Mutating an antibody Fv against the KH-like domain of Der

The target was the KH-like domain of the GTPase Der from Symbiobacterium thermophilum: RRISTRELNDLVREAVALNPPPSDKGRRLKIFYATQPHVSPPGFVFFVNDSELVHFSYQRYLENQLRQTYAFEGTPINLYFRTRE

The starting Fv, numbered sequentially along its heavy (H:) and light (L:) chains, was: VH: QVQLVQSGGGVVQPRRSLRLSCAASGFTLSSYSMHWVRQAPGKGLEWVAVIEYVLGVKYYADSVKGRFTVSRDNSKNTLYLQMNSLRAEDTSVYYCARGEFINTEEFTPDHVLDTWGQGTLVTVSS VL: QPVLTQPPSASGSPGQRVTISCSGSSSNIGSGYVNWYQQLPGTAPKLLIYSDNKRPSGVPDRFSGSKSGTSASLAISGLQSEDEAVYYCAAGDDSNDLIWVFGGGTKLTVL

Predicted starting complex, target first:
Amino acid sequence: RRISTRELNDLVREAVALNPPPSDKGRRLKIFYATQPHVSPPGFVFFVNDSELVHFSYQRYLENQLRQTYAFEGTPINLYFRTRE
Amino acid sequence: QVQLVQSGGGVVQPRRSLRLSCAASGFTLSSYSMHWVRQAPGKGLEWVAVIEYVLGVKYYADSVKGRFTVSRDNSKNTLYLQMNSLRAEDTSVYYCARGEFINTEEFTPDHVLDTWGQGTLVTVSS
Amino acid sequence: QPVLTQPPSASGSPGQRVTISCSGSSSNIGSGYVNWYQQLPGTAPKLLIYSDNKRPSGVPDRFSGSKSGTSASLAISGLQSEDEAVYYCAAGDDSNDLIWVFGGGTKLTVL
Repeated sequence: RRISTRELNDLVREAVALNPPPSDKGRRLKIFYATQPHVSPPGFVFFVNDSELVHFSYQRYLENQLRQTYAFEGTPINLYFRTRE
Repeated sequence: QVQLVQSGGGVVQPRRSLRLSCAASGFTLSSYSMHWVRQAPGKGLEWVAVIEYVLGVKYYADSVKGRFTVSRDNSKNTLYLQMNSLRAEDTSVYYCARGEFINTEEFTPDHVLDTWGQGTLVTVSS
Repeated sequence: QPVLTQPPSASGSPGQRVTISCSGSSSNIGSGYVNWYQQLPGTAPKLLIYSDNKRPSGVPDRFSGSKSGTSASLAISGLQSEDEAVYYCAAGDDSNDLIWVFGGGTKLTVL
């Protein structure tokens, strides 16, 4: 299933509001934008201020939000993080 | 200086093939989404294709799906458009353009075509 | 057929202000940003306005953009003869941000 860019960013906005990313090295992970360029398997790209701020637990949190909302449970999905300033 | 230099156009017969080239300088082509946009004589701009840079996924306008293939050769820093099964309505000036992502607030990104090639004319006629 | 609707032509005299409209839908202009491109005769398009109302470096402040709902507008004040060009609005699609839609273009004539 391909999620529209608007729907995906609405989900990510709400997910970040419910569970803000922790600070690391005096900086907080900021997610600017998300997109789904690939569907088989679902592949999601998150453009962030610093990909090194993406901790495994937060990546799992985002993954779980996607699985629950869009019925990807039991489906392999891939998340990619790219730094953009 | 960021630059896109195009080549490979010409006059071809219907149902034949042609490959357009778009050489990049001043930036690494594989770090940007790259687009093709065409303009029929006396007409407006029509978006044709993109290859996005993170996963290399390709998208096409419905008018060219199954006939055109966008690709890149990172060792030559060059973008290509392979055009097969050409039709008269494919006659256009073809531009390559660099896609740039503008960070915004509110999870609403802005994407721009910030650098354009000079254009290459393709004429499909019997 | 262009997805975004622009008047096919516009005109003004030097020093005047001209406005070019762009009409779209909730799936493009209504959900994202509008960009404007200037195409001078015989040349490739050039980015003129991004993020609805922002100018790249080197674009004079007499060019301005605005958006309301599903419509956008490009205004050119202090019109000059070198502004004679075709102007295109553009927007992304809310379902896939990598797909572009353009207006049909507005040919501006400076009288």

All structures, and every verdict on whether binding rose, fell or held, came from computation rather than measurement.

The first variant of this starting parent was H:Y53M/H:L55G/L:N96F. H:Tyr53 had rested on the target's Phe47, H:Leu55 on Pro37, Val45 and Tyr80, and L:Asn96 on Arg2 (target residues carry no prefix). Predicted binding was greatly reduced, and no reliable complex emerged. Glycine probably left a hydrophobic patch uncovered, although the other mutations may have contributed.

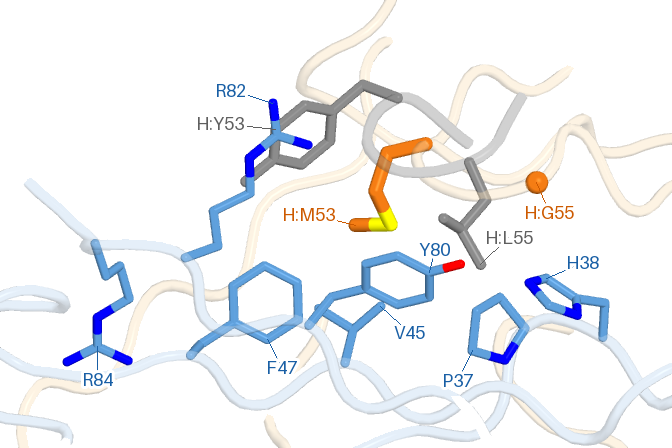
H:Y53M and H:L55G, with old side chains in gray and new ones in orange, near target residues Pro37, Val45, Phe47 and Tyr80 in blue. The close-ups each come from a single predicted structure, whose polar contacts are dashed; the text counts only contacts that most of the models share.

In H:N103D/H:P109F/L:S31E, H:Asn103 had grazed Phe32 and Arg84, H:Pro109 had lain against Tyr33, and L:Ser31 had just reached Arg6. The predicted effect was negative. Yet the new acids formed salt bridges, H:Asp103 with Arg84 and L:Glu31 with Arg6, and H:Phe109 met Thr5, Tyr33 and Thr35. Losses elsewhere, of H:Val54 against Phe47 and H:Phe107 against Asn9, may have outweighed these gains.

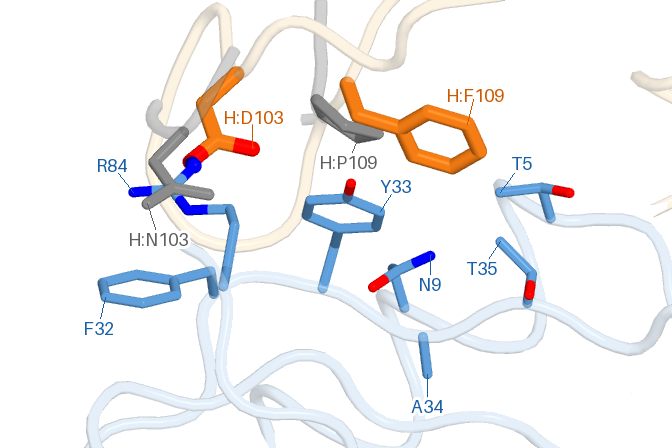
H:P109F and H:N103D beside target residues Thr5, Tyr33, Thr35 and Arg84.

H:E52D/H:Y59T/H:P109E altered H:Glu52, which had leaned on Pro37, H:Tyr59, which had hydrogen-bonded to that proline's backbone, and H:Pro109 beside Tyr33. This variant was expected to be a much weaker binder. It could not be placed with confidence; perhaps the shorter side chains fell short of Pro37, or glutamate suited the aromatic Tyr33 poorly.

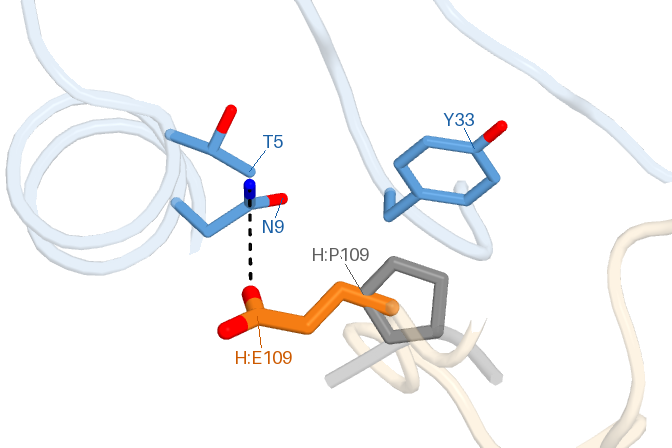
H:P109E with the target's Thr5, Asn9 and Tyr33.

H:V54I/H:L55P/H:H111Q changed H:Val54, which had nestled against Val45, Phe47 and Arg82, its neighbor H:Leu55 on Pro37, Val45 and Tyr80, and H:His111, which had no stable partner. The combination was predicted to be very harmful and gave no dependable structure. Proline restricts the backbone and may have distorted CDR-H2.

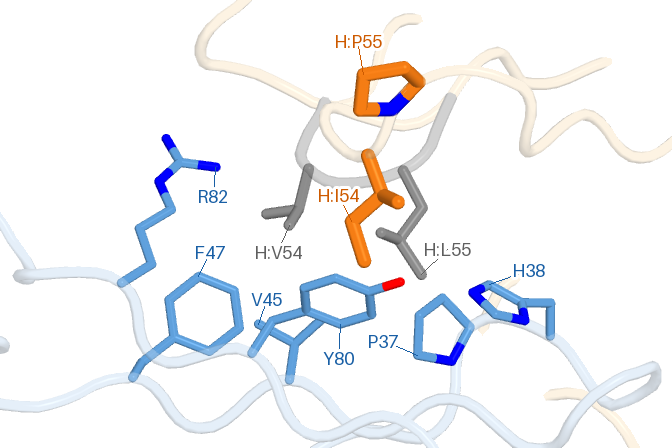
H:V54I and H:L55P facing the target's Pro37, Val45, Phe47 and Tyr80.

H:E52D/H:Y59E/H:E106D replaced H:Glu52 and H:Tyr59 at Pro37, along with H:Glu106, whose backbone had hydrogen-bonded to Arg13. The predicted effect was strongly negative, leaving the binding geometry uncertain. Both variants containing H:E52D fared badly, but neither isolated it.

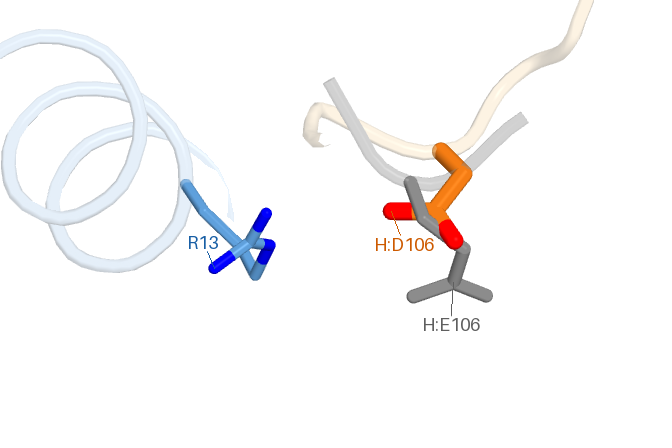
H:E106D next to the target's Arg13.

Next came H:Y59V/H:P109S/L:N96D, at residues that had touched the Pro37 backbone, Tyr33 and Arg2, respectively. Predicted binding was essentially unchanged, and the parent was kept. H:Val59 lost hold of the target, but H:Ser109 still met Tyr33, L:Asp96 formed a salt bridge with Arg2, and L:Asp94 gained a hydrogen bond to Ser4. The hydrogen bond from H:Tyr59 thus seemed either dispensable or offset by these gains.

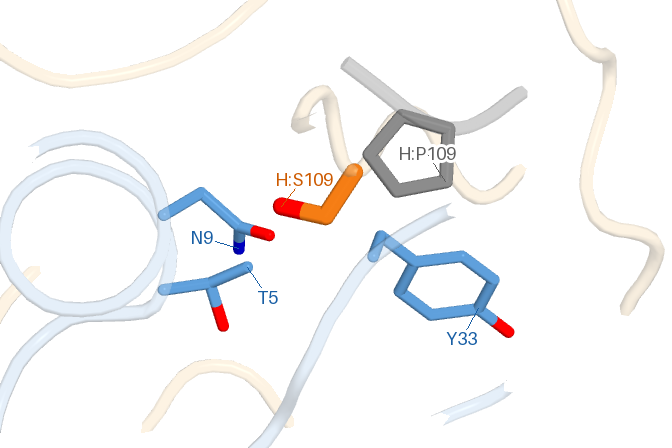
H:P109S near target residues Thr5, Asn9 and Tyr33.

In H:P109Y/L:D94L/L:D97W, the proline had contacted Tyr33, L:Asp94 had brushed Ser4, and L:Asp97 had hydrogen-bonded to Thr5. A far weaker binder was expected, and no trustworthy complex was obtained. Bulky hydrophobic groups were plausibly a poor match for this small, polar pair of target residues.

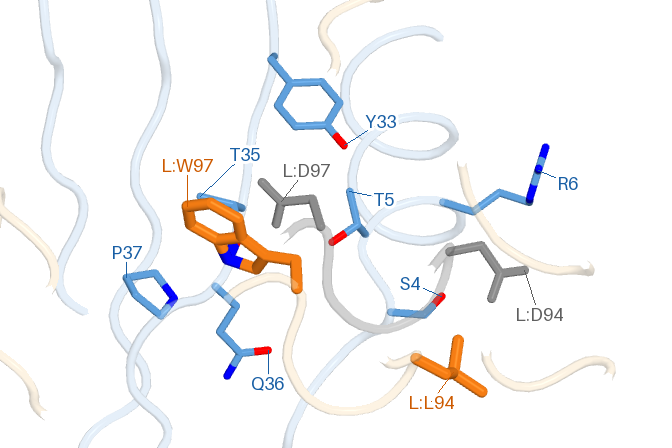
L:D97W and L:D94L among the target's Ser4, Thr5, Arg6, Tyr33 and Thr35.

H:F107Y/L:S95G/L:N96V involved H:Phe107, which had sat between Ile31 and the helix residues Asn9, Val12 and Arg13. L:Ser95 had bonded to Arg2 through its backbone, and L:Asn96 had lain against the same arginine. Predicted binding was sharply reduced, with no clear docking arrangement. An added hydroxyl can be costly to bury, and glycine may also have loosened CDR-L3.

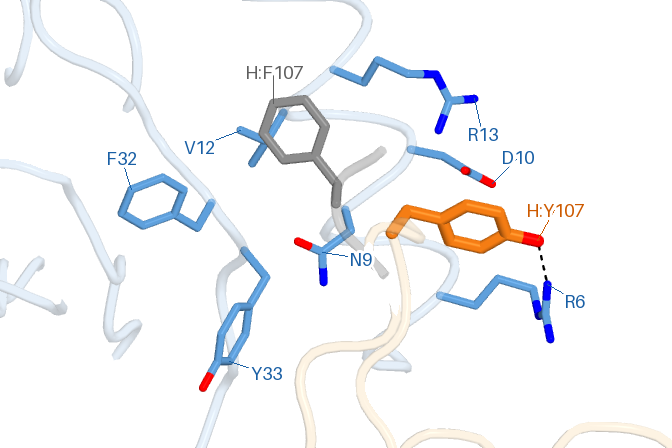
H:F107Y beside the target's Asn9, Val12 and Arg13.

H:L55F/H:F101D/H:F107Y repeated that mutation beside the helix, enlarged the leucine on Pro37, Val45 and Tyr80, and replaced H:Phe101, which had pressed on Tyr33 while its backbone bonded to Arg84. The set was predicted to be severely harmful. The new contacts could not be assigned, but exchanging an aromatic ring for a carboxylate likely sacrificed packing against Tyr33.

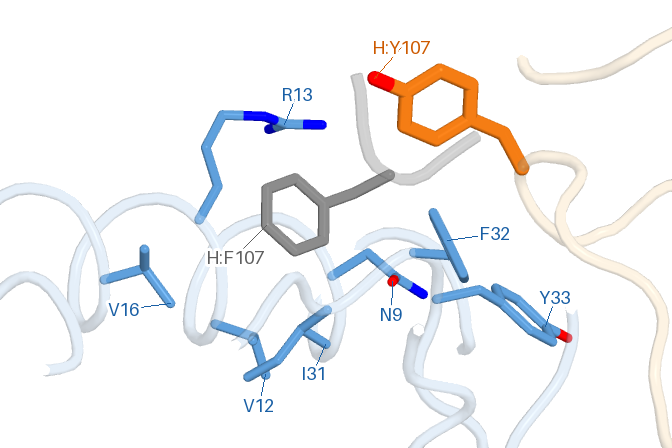
H:F107Y, with the variant laid onto the parent's pose, near target residues Val12, Arg13, Val16 and Ile31.

In H:V54W/H:N103L/H:F107T, the valine had contacted Val45, Phe47 and Arg82, the asparagine had skimmed Phe32 and Arg84, and the phenylalanine had lain between the helix and Ile31. The predicted effect was strongly negative, and the Fv found no convincing position. Tryptophan may have been too large for its site, and threonine too small.

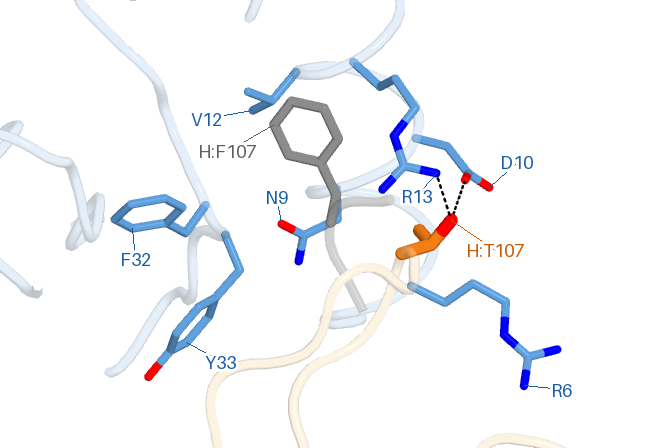
H:F107T with target residues Asn9, Val12 and Arg13.

H:N103P/H:E105D/L:G32M changed H:Asn103, in light contact with Phe32 and Arg84, plus H:Glu105 and L:Gly32, which had no lasting contacts. Predicted binding was improved, and this variant became the parent. H:Pro103 settled against Phe32 and Glu85, H:Asp105 grazed Phe32, and L:Met32 had no steady partner. Elsewhere H:Phe101 reached Phe32, H:Tyr53 reached Arg84 and H:His111 hydrogen-bonded to Tyr33, although H:Phe107 lost its packing with Asn9 and Ile31. Proline may have stiffened CDR-H3 in a useful shape while offering Phe32 a nonpolar surface, but its contribution was not isolated.

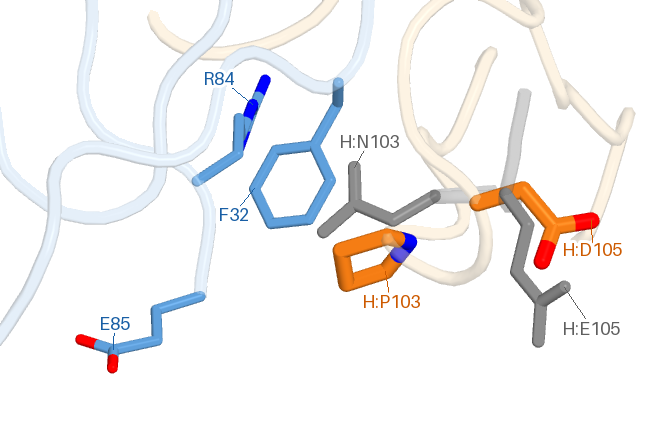
H:N103P and H:E105D near the target's Phe32, Arg84 and Glu85.

On this parent came H:V54I/H:P109V/L:D94S. H:Val54 had touched Val45, Phe47 and Arg82, and H:Pro109 had touched Thr5 and Tyr33. L:Asp94 had made backbone hydrogen bonds with Thr5 and Arg6 and a salt bridge to Arg6. The variant was expected to be a much weaker binder. The Fv shifted, putting H:Ile54 against Pro37, Val45 and Tyr80 and separating H:Tyr53 from Arg84. H:Val109 kept only Tyr33, and L:Ser94 scarcely reached Ser4. Both the displacement of CDR-H2 and the lost grip on Arg6 probably mattered.

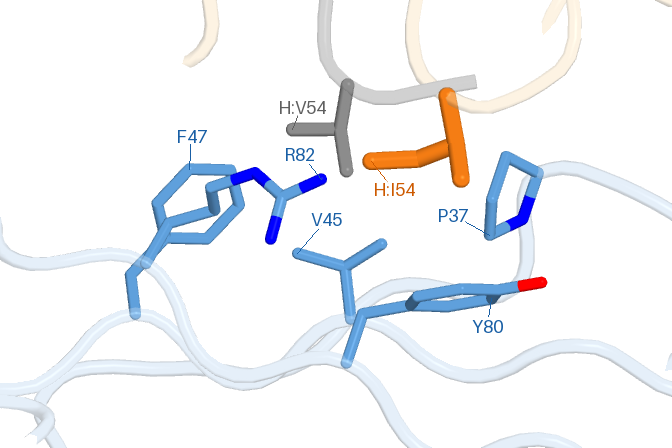
H:V54I among target residues Pro37, Val45, Phe47, Tyr80 and Arg82.

H:S31D/H:V54E/H:H111V replaced H:Ser31, whose backbone had bonded to Arg84, the valine on Val45, Phe47 and Arg82, and the histidine bonded to Tyr33. These mutations were predicted to be harmful. H:Glu54 formed a salt bridge with Arg84, but H:Asp31 and H:Val111 made no stable contact, and H:Glu52 and H:Leu55 left Pro37. The new charge pair apparently did not repay the lost packing.

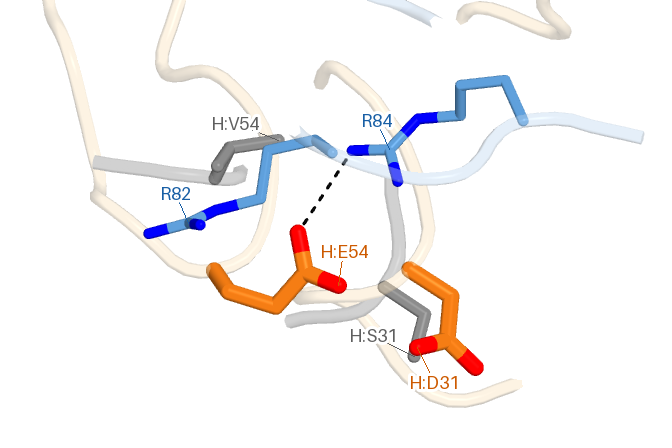
H:V54E and H:S31D near the target's Arg82 and Arg84, with the parent laid onto the variant's pose.

In H:L55R/H:E106S/L:D94K, the leucine had covered Pro37 and Tyr80, the glutamate had paired with Arg28 and contacted Lys30 and Ile31, and the aspartate had held Thr5 and Arg6. Predicted binding was greatly reduced. No credible complex was available to inspect, but removing acids and adding positive charge beside so basic a surface would be expected to cause repulsion.

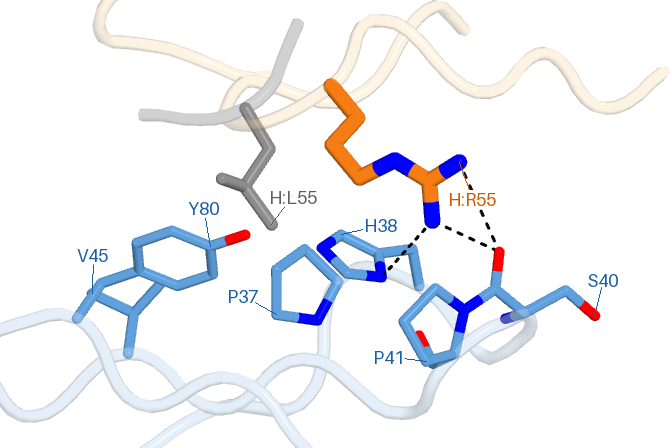
H:L55R beside the target's Pro37, His38, Val45 and Tyr80.

H:V54S/H:E100T/L:S95G altered the valine on Val45, Phe47 and Arg82, a glutamate that had just reached Arg84, and a serine that had shared a backbone hydrogen bond with Thr5. The predicted effect was large and negative. H:Ser54 retained only Val45, H:Thr100 had no steady partner, and L:Gly95 merely skimmed Arg2, Ile3 and Ser4. CDR-H3 also lost hydrogen bonds to Phe32 and Tyr33, suggesting that the smaller residues loosened the interface more widely.

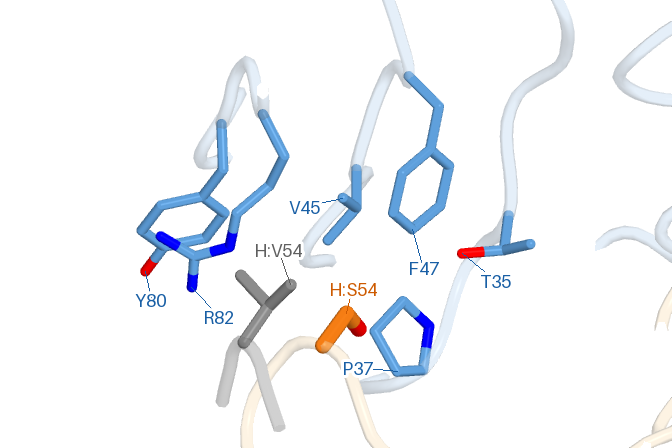
H:V54S facing target residues Val45, Phe47 and Arg82.

In H:H111L/L:G92S/L:S95L, the histidine had lain against Tyr33 and hydrogen-bonded to it, the glycine had lacked a stable contact, and the serine's backbone had bonded to Thr5. This variant was expected to be a much stronger binder and became the parent. H:Leu111 stayed against Tyr33, L:Leu95 lay along Arg2 and Ser4, and L:Ser92 had no regular partner. CDR-H2 also rearranged, with H:Tyr53 moving from Arg84 to Val45 and Arg82, and H:Val54 from Val45 to His38. The leucines may have supplied well-fitting nonpolar surface, though no single mutation could be credited.

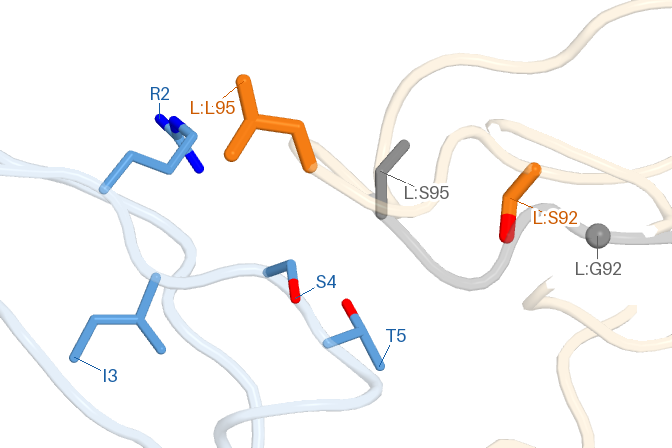
L:S95L and L:G92S with the target's Arg2, Ile3, Ser4 and Thr5.

H:Y53E/L:D94Y/L:L95F replaced the tyrosine on Val45, Phe47 and Arg82, the aspartate bonded to Thr5 and Arg6, and the leucine along Arg2 and Ser4. The combination was predicted to be very harmful and was not kept. H:Glu53 retained only Phe47, and L:Phe95 only Ser4. L:Tyr94 contacted Ser4, Thr5 and Arg6 but lacked the aspartate's side-chain bonds to the target backbone. Losing those bonds and putting a charge on a hydrophobic patch were both likely costs.

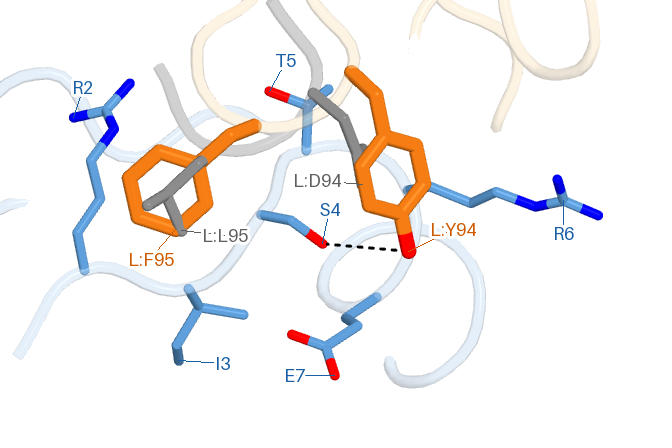
L:D94Y and L:L95F near target residues Arg2, Ser4, Thr5 and Arg6.

The best design overall carried H:N103P/H:E105D/H:H111L/L:G32M/L:G92S/L:S95L. Its interface was modelled with confidence, and it was expected to be a far stronger binder than the starting Fv.

Its sequence was: VH: QVQLVQSGGGVVQPRRSLRLSCAASGFTLSSYSMHWVRQAPGKGLEWVAVIEYVLGVKYYADSVKGRFTVSRDNSKNTLYLQMNSLRAEDTSVYYCARGEFIPTDEFTPDLVLDTWGQGTLVTVSS VL: QPVLTQPPSASGSPGQRVTISCSGSSSNIGSMYVNWYQQLPGTAPKLLIYSDNKRPSGVPDRFSGSKSGTSASLAISGLQSEDEAVYYCAASDDLNDLIWVFGGGTKLTVL

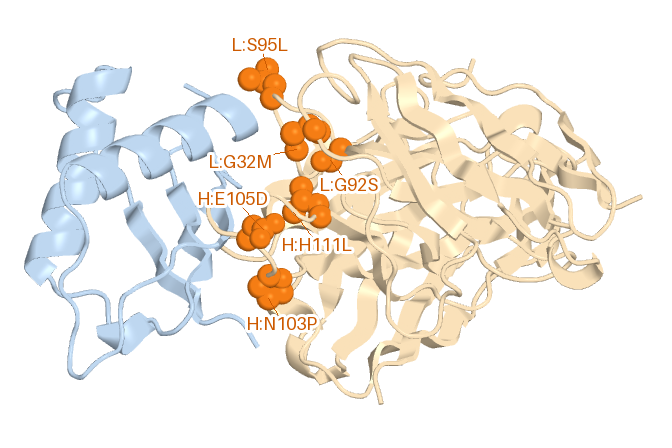
The whole final complex, with the target in pale blue, the binder in pale orange and side chains that differ from the start as orange spheres.

Taken together, the predictions favored a hydrophobic center flanked by well-placed acids, although mutations always came in groups, so each positional preference was an inference. In CDR-H2, aromatic H:Tyr53 covered Val45, Phe47 and Arg82 on the target's strands, while aliphatic H:Val54 and H:Leu55 met His38. In CDR-H3, aromatic H:Phe101 and nonpolar H:Pro103, H:Pro109 and H:Leu111 gathered around Phe32 and Tyr33, and the ring of H:Phe107 fitted against Val12, Arg13, Val16 and Ile31. In the light chain, L:Leu95 and L:Met32 added nonpolar contact near the target's N-terminus. Among the acids, H:Glu100 paired with Arg84, H:Glu106 bonded to the Ile31 backbone, L:Asp94 to the backbone of Thr5 and Arg6, and L:Asp97 to Thr5, Tyr33 and Thr35.

The predictions disfavored every variant that replaced H:Tyr53, H:Val54, H:Leu55, H:Phe101, H:Phe107 or L:Asp94, even conservatively, as well as those with glycine at L:95 or with salt bridges gained at the expense of packing. They favored keeping those anchors and adding moderately sized nonpolar side chains beside them.